# A helical minibinder against a Parcubacteria dihydrofolate reductase

The surface this minibinder covers on dihydrofolate reductase, from a bacterium of the Parcubacteria group, is made of one side of a helix, the neighbouring strands and several loops. It mixes charged side chains with nonpolar ones and stretches of exposed backbone. The 68-residue binder lays its second and third helices across it.

Target sequence: MKTILIAAVTLDGKISRDAEENVTWTSPQDKKFFRDKTLEAGVVIMGSHTYQAIGKPLPGRLNIVLTANPAKFQDKTKLNLLEFTADAPQKILDNLAKRGFASAVIGGGRGIYTLFLREKLVNELYLTVSPMLFGVGVSLIEATKIPEANLKLLEFKKLGADEILLHYQINY

Starting binder: MSFREKIEERIKVLEERGTEEMVENARAYFKRLLGNYEKAKREGDEEKAREMEESYEVAVREYEKVLQ

The two are predicted to dock like this:
Amino acid sequence: MKTILIAAVTLDGKISRDAEENVTWTSPQDKKFFRDKTLEAGVVIMGSHTYQAIGKPLPGRLNIVLTANPAKFQDKTKLNLLEFTADAPQKILDNLAKRGFASAVIGGGRGIYTLFLREKLVNELYLTVSPMLFGVGVSLIEATKIPEANLKLLEFKKLGADEILLHYQINY
Amino acid sequence: MSFREKIEERIKVLEERGTEEMVENARAYFKRLLGNYEKAKREGDEEKAREMEESYEVAVREYEKVLQ
């Protein structure tokens, strides 16, 4: 089971200006990359705040929303499209593998990125670096200890005018 | 053409045009979709069966965007 973390950051490592900001600052090229990669994987895993900011499940792929309180969202579950869970990250991935999925995308936010990284469950990282500086904002990961890992650069390329897409393999 | 046959034909298209990863994941997605459809048909739940068909059509349109 290959787990892929996809995030867009400012040049100073911020994913948003504050915890409630909708992701409106990212480029069309980054949005297209995210759509294409999540469709290729067939599964996107996200936190409840990220899901609420998006406002609807992403079409054509399985959306898994981590929440401490999945019972509150039972009426919003949609067969083959939208599921809510409080399961631990490893259990989520084990269930997806049993269902025949080969890969899944970790779509954020910070809490979900941090959770999967702390558990050594991220195999690849795609990071879009945008030509912006926020100074004060929400960092990609929480201020907590993350296991050491060897990051091997697989590829980088320019997106649009001034963005760079970085692709890393993560080895623990 | 039956729903099962539509799905099988779509998988062949993906095998020719997509990556192995995309095909494997699409098989997983469509297998569950088909199982839910067939269960709905056995139970006479035509609304759920239609929902599975609509999900198939949406997924096909999204896949075509990737395969361009």
């Amino acid at each position: 089971m290959k787990t892929i973390l996809i995030a867009a950051v400012t040049l100073d490592g911020k994913i948003s200006r504050d915890a409630e900001e909708n992701v409106t600052w990212t480029s069309p090229q980054d949005k297209k990359f995210f759509r294409d990669k999540t469709l290729e994987a067939g599964v996107v895993i996200m936190g409840s705040h990220t899901y609420q900011a998006i406002g609807k499940p992403l079409p054509g792929r399985l959306n898994i929303v981590l929440t401490a309180n999945p019972a509150k969202f039972q009426d919003k579950t949609k067969l083959n499209l939208l599921e809510f869970t409080a399961d631990a990250p490893q259990k989520i991935l084990d269930n997806l593998a049993k269902r025949g999925f080969a890969s899944a995308v970790i779509g954020g936010g910070r809490g979900i990125y941090t959770l999967f990284l702390r558990e050594k469950l991220v195999n690849e990282l795609y990071l879009t670096v945008s030509p912006m500086l926020f100074g004060v904002g929400v960092s990609l990961i929480e201020a907590t200890k993350i296991p050491e890992a060897n990051l091997k650069l697989l590829e980088f390329k320019k997106l649009g005018a001034d963005e760079i897409l970085l692709h890393y393999q993560i080895n623990y | 053409m039956s729903f099962r046959e539509k799905i099988e034909e779509r998988i062949k298209v993906l095998e020719e045009r997509g990556t192995e990863e995309m095909v494997e994941n699409a098989r997983a997605y469509f297998k569950r979709l088909l199982g839910n459809y067939e269960k709905a048909k056995r139970e006479g739940d035509e609304e759920k069966a239609r929902e599975m068909e609509e999900s198939y059509e949406v997924a096909v349109r999204e896949y075509e965007k990737v395969l361009q």

Each trial makes one mutation in the best design so far and is compared with that design. All structures and outcomes here are computed predictions, and none has been tested experimentally.

## Trial 1: L33F

L33F, in the binder's second helix, gives a much poorer predicted binder. Leu33 rests against the target's Asn80, and phenylalanine does the same. Elsewhere, binder Tyr29 and Tyr63 gain hydrogen bonds to the target backbone, but Thr19 loses its bond to target Glu40, and Glu21 and Glu24 no longer lie against target Ser103 and Ala102. The larger ring may disturb how the helix sits, at the expense of its far end.

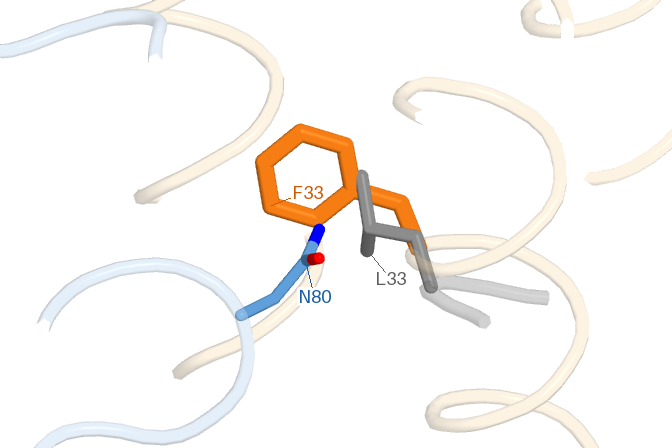
L33F beside target Asn80, with the old side chain in gray, the new one in orange and the target in blue, as in all the close-ups. Only one of the repeated predictions is pictured each time, with dashes for its possible hydrogen bonds; only those that persist from model to model count as bonds in the text.

## Trial 2: Y63F

With Y63F, in the third helix, the design is a poorer predicted binder. Tyr63 only grazes the target's Leu39 and Gly60, whereas phenylalanine settles against both. Despite that closer fit and some new contact elsewhere, binder Glu21 loses its salt bridge to target Lys2 and its contact with Ser103, and binder Glu24 leaves target Ala102. The local gain seems not to cover these distant losses.

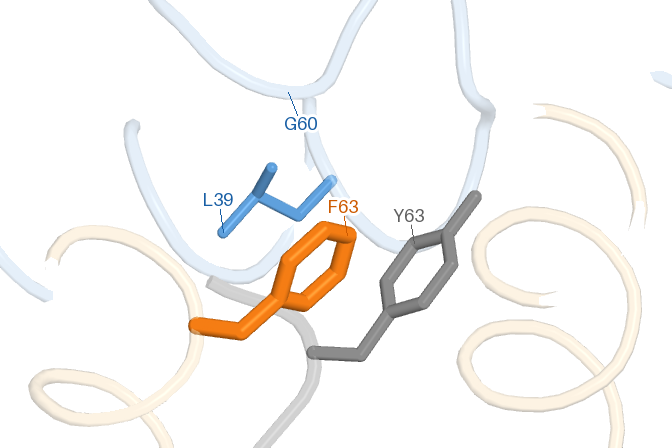
Y63F with target Leu39 and Gly60.

## Trial 3: Y29F

Y29F makes a better predicted binder. Tyr29, in the second helix, lies against the target's Gly60, Arg61 and Phe101, and its hydroxyl bonds to the backbone of target Asn80. Phenylalanine gives up that bond but keeps the ring contacts and the hydrogen bond from its own backbone to Asn80. A partly buried hydroxyl must repay the cost of leaving water, and perhaps this one does not. The mutation is carried forward.

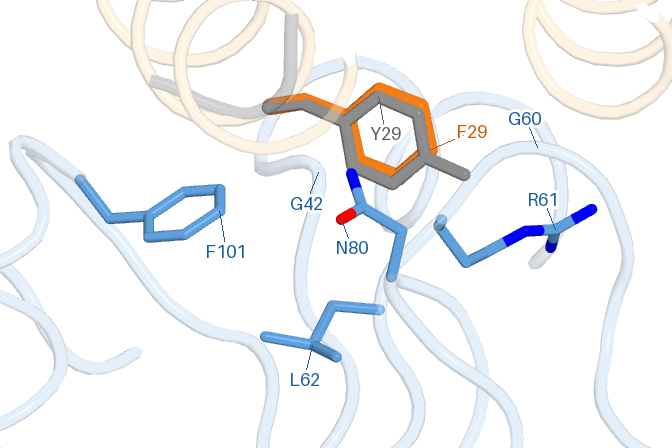
Y29F among target Gly42, Gly60, Arg61, Leu62, Asn80 and Phe101.

## Trial 4: E21K

The charge reversal E21K yields a far poorer predicted binder. Glu21, near the start of the second helix, forms a salt bridge with target Lys2 and a hydrogen bond with target Ser103, although it also sits near the like charge of target Glu40. The lysine variant cannot be placed reliably on the target. Losing the salt bridge and putting a positive charge beside Lys2 would plausibly outweigh any attraction to Glu40.

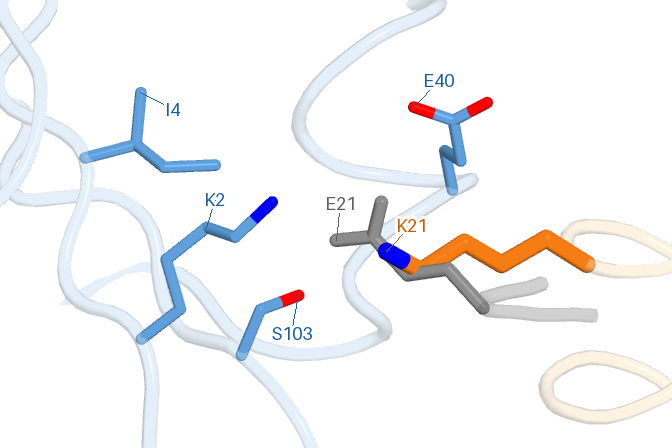
E21K with target Lys2, Ile4, Glu40 and Ser103.

## Trial 5: Y63F

Made in the design carrying Phe29, Y63F again produces a poorer predicted binder. Phenylalanine once more turns a glancing contact with target Leu39 and Gly60 into a fuller one, and here the binder shifts. The salt bridge from binder Glu21 to target Lys2 breaks, Glu24 comes away from target Ala102, and Asn25 trades target Phe101 for Gly42. In both backgrounds, a snugger position 63 comes with a looser start to the second helix.

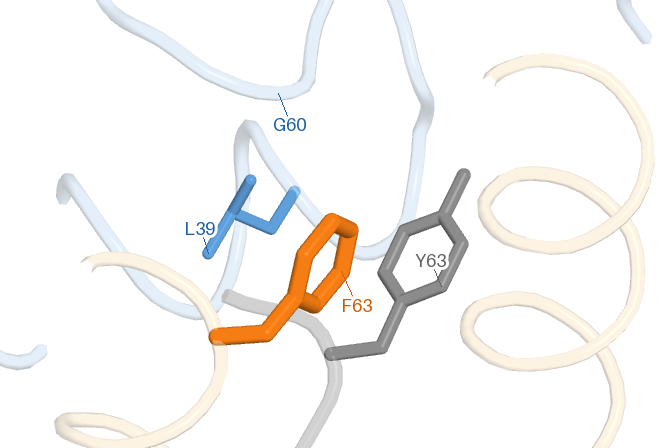
Y63F beside target Leu39 and Gly60.

## Trial 6: V66S

V66S leaves the design a much poorer predicted binder. Val66, near the end of the third helix, rests on Asp36 and Leu39 of the target helix. With serine there, the model finds no dependable binding position. A small polar side chain probably cannot replace the nonpolar cover that valine gives Leu39.

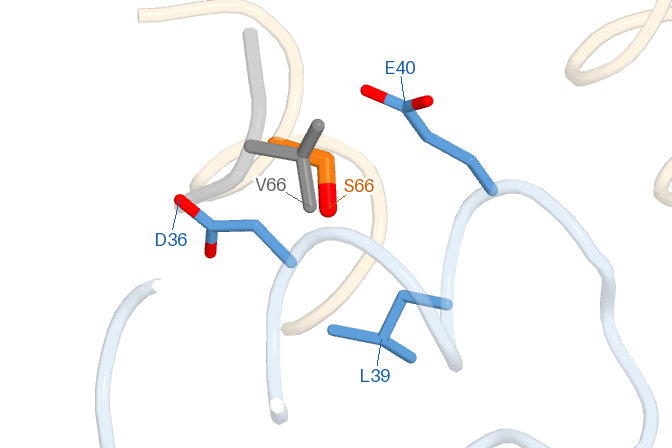
V66S, overlaid on the earlier design's pose, with target Asp36, Leu39 and Glu40.

## Trial 7: A28R

A far poorer predicted binder results from A28R. Ala28, in the second helix, fits against the target loop at Gly100 and Phe101. Arginine keeps contact with Gly100 and hydrogen-bonds to its backbone, but loses Phe101. Although new contacts appear elsewhere, binder Asn25 also leaves Phe101, Glu24 leaves target Ala102, and Glu21 loses its salt bridge to target Lys2. This suggests that the helix approaches the loop too closely to accommodate a long side chain.

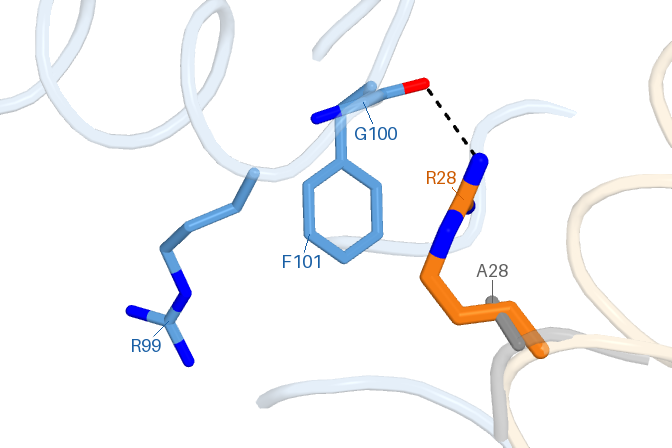
A28R, with the old binder overlaid on the new pose, beside target Arg99, Gly100 and Phe101.

## Trial 8: S55N

After S55N, the design is about as good a predicted binder as before. Ser55, in the third helix, has no consistent contact with the target, and asparagine merely brushes target Leu79 and Leu81. So light a touch apparently adds little, and the best design so far keeps its serine.

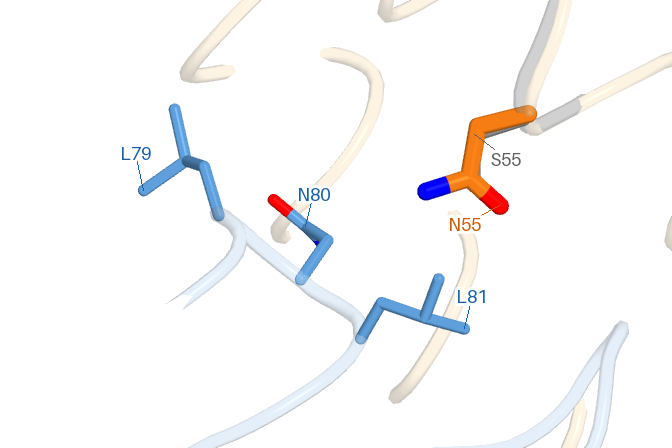
S55N near target Leu79, Asn80 and Leu81.

## Trial 9: V66M

The V66M variant is a much poorer predicted binder. Methionine touches target Asp36 and Leu39 just as valine does, while the neighbouring binder Lys65 moves off target Arg35, losing a contact but also relieving a repulsion. These changes do not explain so large a drop. Taken with the serine result, they hint that the site favors valine's compact, branched shape as well as its nonpolar character.

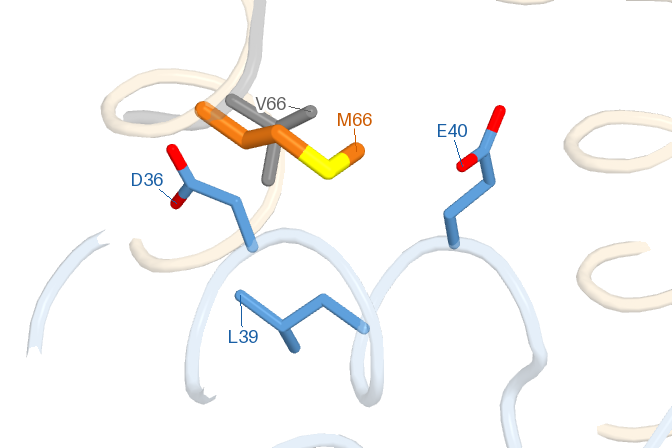
V66M with target Asp36, Leu39 and Glu40.

## Trial 10: M52N

M52N makes for a poorer predicted binder. Met52 reaches from the third helix to target Leu79, while the shorter, polar asparagine holds no lasting contact. The binder shifts: Glu62 gains a salt bridge to target Arg35, but Glu21 loses its own to target Lys2, and Glu24 and Asn25 slip off target Ala102 and Phe101. The nonpolar contact with Leu79 may help keep the whole binder in register.

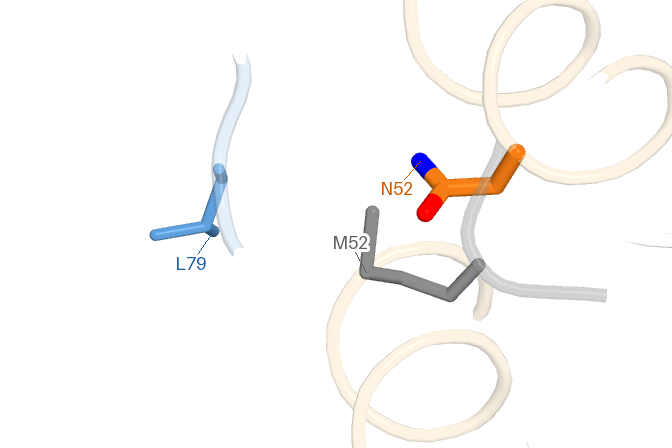
M52N beside target Leu79.

## Trial 11: E21I

Making E21I gives a far poorer predicted binder. Isoleucine can form neither the salt bridge to target Lys2 nor the hydrogen bond to target Ser103, and the variant's placement becomes uncertain. Since isoleucine is uncharged, repulsion cannot be the whole story at this position. What glutamate itself supplies seems to matter.

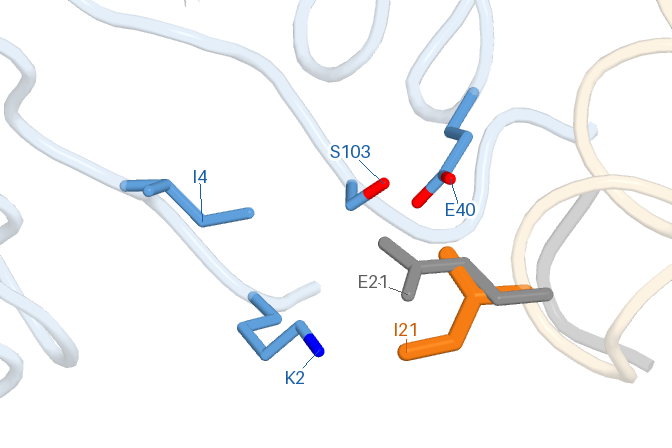
E21I, overlaid on the earlier design's pose, with target Lys2, Ile4, Glu40 and Ser103.

## Trial 12: L33E

With L33E, the design becomes a much poorer predicted binder. A carboxylate replaces the leucine lying against target Asn80, and no trustworthy arrangement of the complex emerges. Charge may be costly in a spot sheltered from water. As phenylalanine also fares badly here, the position appears to favor a medium-sized aliphatic side chain.

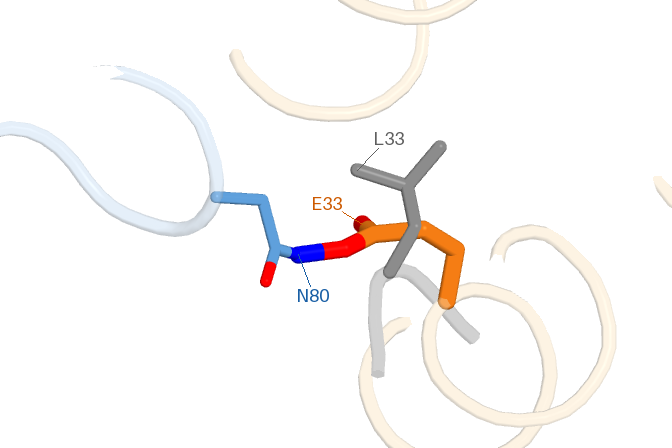
L33E beside target Asn80.

## Trial 13: A28Y

A28Y results in a far poorer predicted binder. Alanine's methyl group sits close against target Gly100 and Phe101, and with tyrosine in its place the model cannot settle on how the binder docks. Arginine and tyrosine differ greatly in chemistry but are both large, so lack of room is the likeliest common cause.

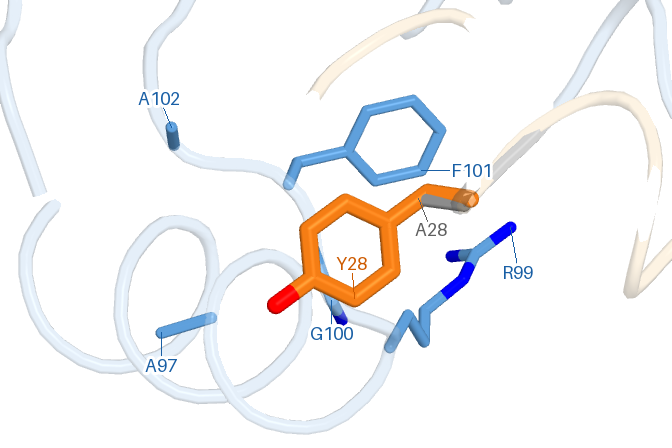
A28Y, overlaid on the earlier design's pose, with target Ala97, Arg99, Gly100, Phe101 and Ala102.

## Trial 14: N36F

The design with N36F is a better predicted binder. In the best design so far, Asn36 of the second helix hydrogen-bonds to target Asn80. Phenylalanine gives up that bond and lies against both Leu79 and Asn80. Binder Phe29 also comes into closer contact with Asn80, while Arg32 moves off it. Covering the nonpolar Leu79 with a ring is probably worth more than a hydrogen bond that water could replace. The mutation is carried forward alongside Y29F.

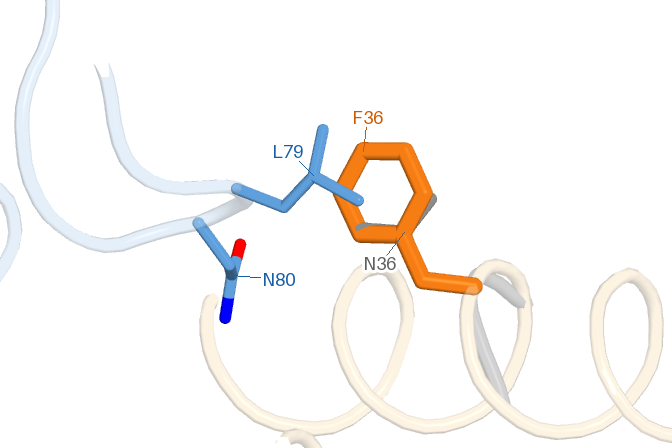
N36F with target Leu79 and Asn80.

## Trial 15: M22Y

M22Y produces a much poorer predicted binder. Met22, early in the second helix, leans on target Glu40, whereas tyrosine finds no stable partner and the binder moves. Binder Tyr63 gains a hydrogen bond to the backbone of target Gly60, but Thr19 loses its bond to Glu40, and Glu21 loses its links to both target Lys2 and Ser103. A flexible methionine may fit where a rigid ring cannot, supporting the polar contacts around it.

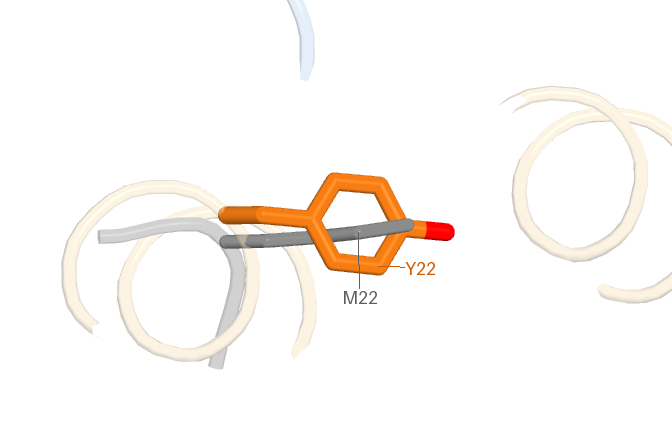
M22Y, with the old binder overlaid on the new pose and no target residue near enough to be drawn.

## Trial 16: E21Q

The E21Q variant is a far poorer predicted binder. Glutamine has nearly glutamate's shape and still touches target Glu40, now without the repulsion, but both the salt bridge to target Lys2 and the hydrogen bond to Ser103 disappear. Despite some gains elsewhere, binder Thr19, Glu24 and Asn25 also lose contacts with target Glu40, Ala102 and Phe101, respectively. Together with the lysine and isoleucine results, this points to the negative charge as the important feature.

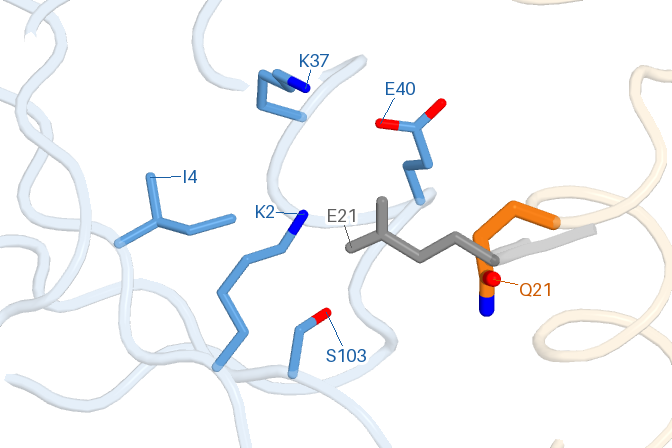
E21Q with target Lys2, Ile4, Lys37, Glu40 and Ser103.

## The resulting design

The best design overall carries Y29F and N36F. It is a far better predicted binder than the starting design, and its interface is modelled with confidence.

Final binder: MSFREKIEERIKVLEERGTEEMVENARAFFKRLLGFYEKAKREGDEEKAREMEESYEVAVREYEKVLQ

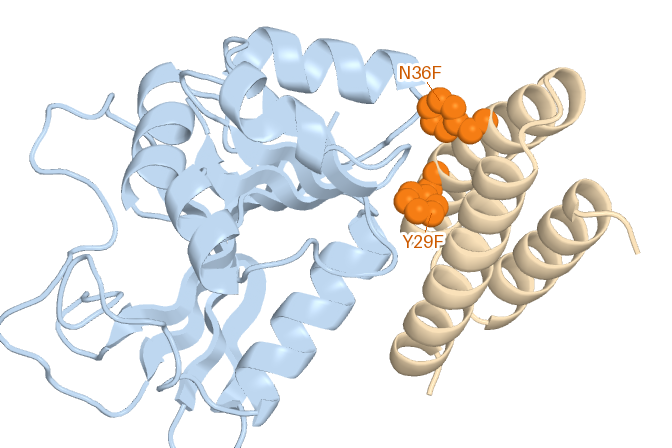
The whole final complex, with the target in pale blue, the binder in pale orange and the side chains that differ from the start as orange spheres.

## What this target wants from a binder

The predictions favor a polar anchor at the start of the binder's second helix. Position 21 needs a negative charge, here glutamate, facing target Lys2 and Ser103. Around it, binder Thr19 and Met22 meet target Glu40, and Asn25, which no trial changes, hydrogen-bonds to the backbone of target Glu40, Ala41 and Ala102.

Further along, the preference is for nonpolar side chains of the proper size. That means a small alanine at 28 against target Gly100 and Phe101, phenylalanine at 29 against Gly60, Arg61 and Phe101, leucine at 33 against Asn80, and phenylalanine at 36 over Leu79 and Asn80. On the third helix, the predictions favor methionine at 52 reaching target Leu79, tyrosine at 63 beside Leu39, and valine at 66 on Asp36 and Leu39. Binder Glu62, also untested, adds a salt bridge to target Arg61, while position 55 accepts serine or asparagine.

The changes to avoid, on these predictions, are removing the charge at 21, adding bulk at 22, 28 or 33, lengthening the side chain at 66, and putting polar groups at 33, 52 or 66. A new hydrogen bond or a tighter local fit is not enough by itself, since several poorer predicted binders gain one while losing their hold on the target around Lys2 and Ala102.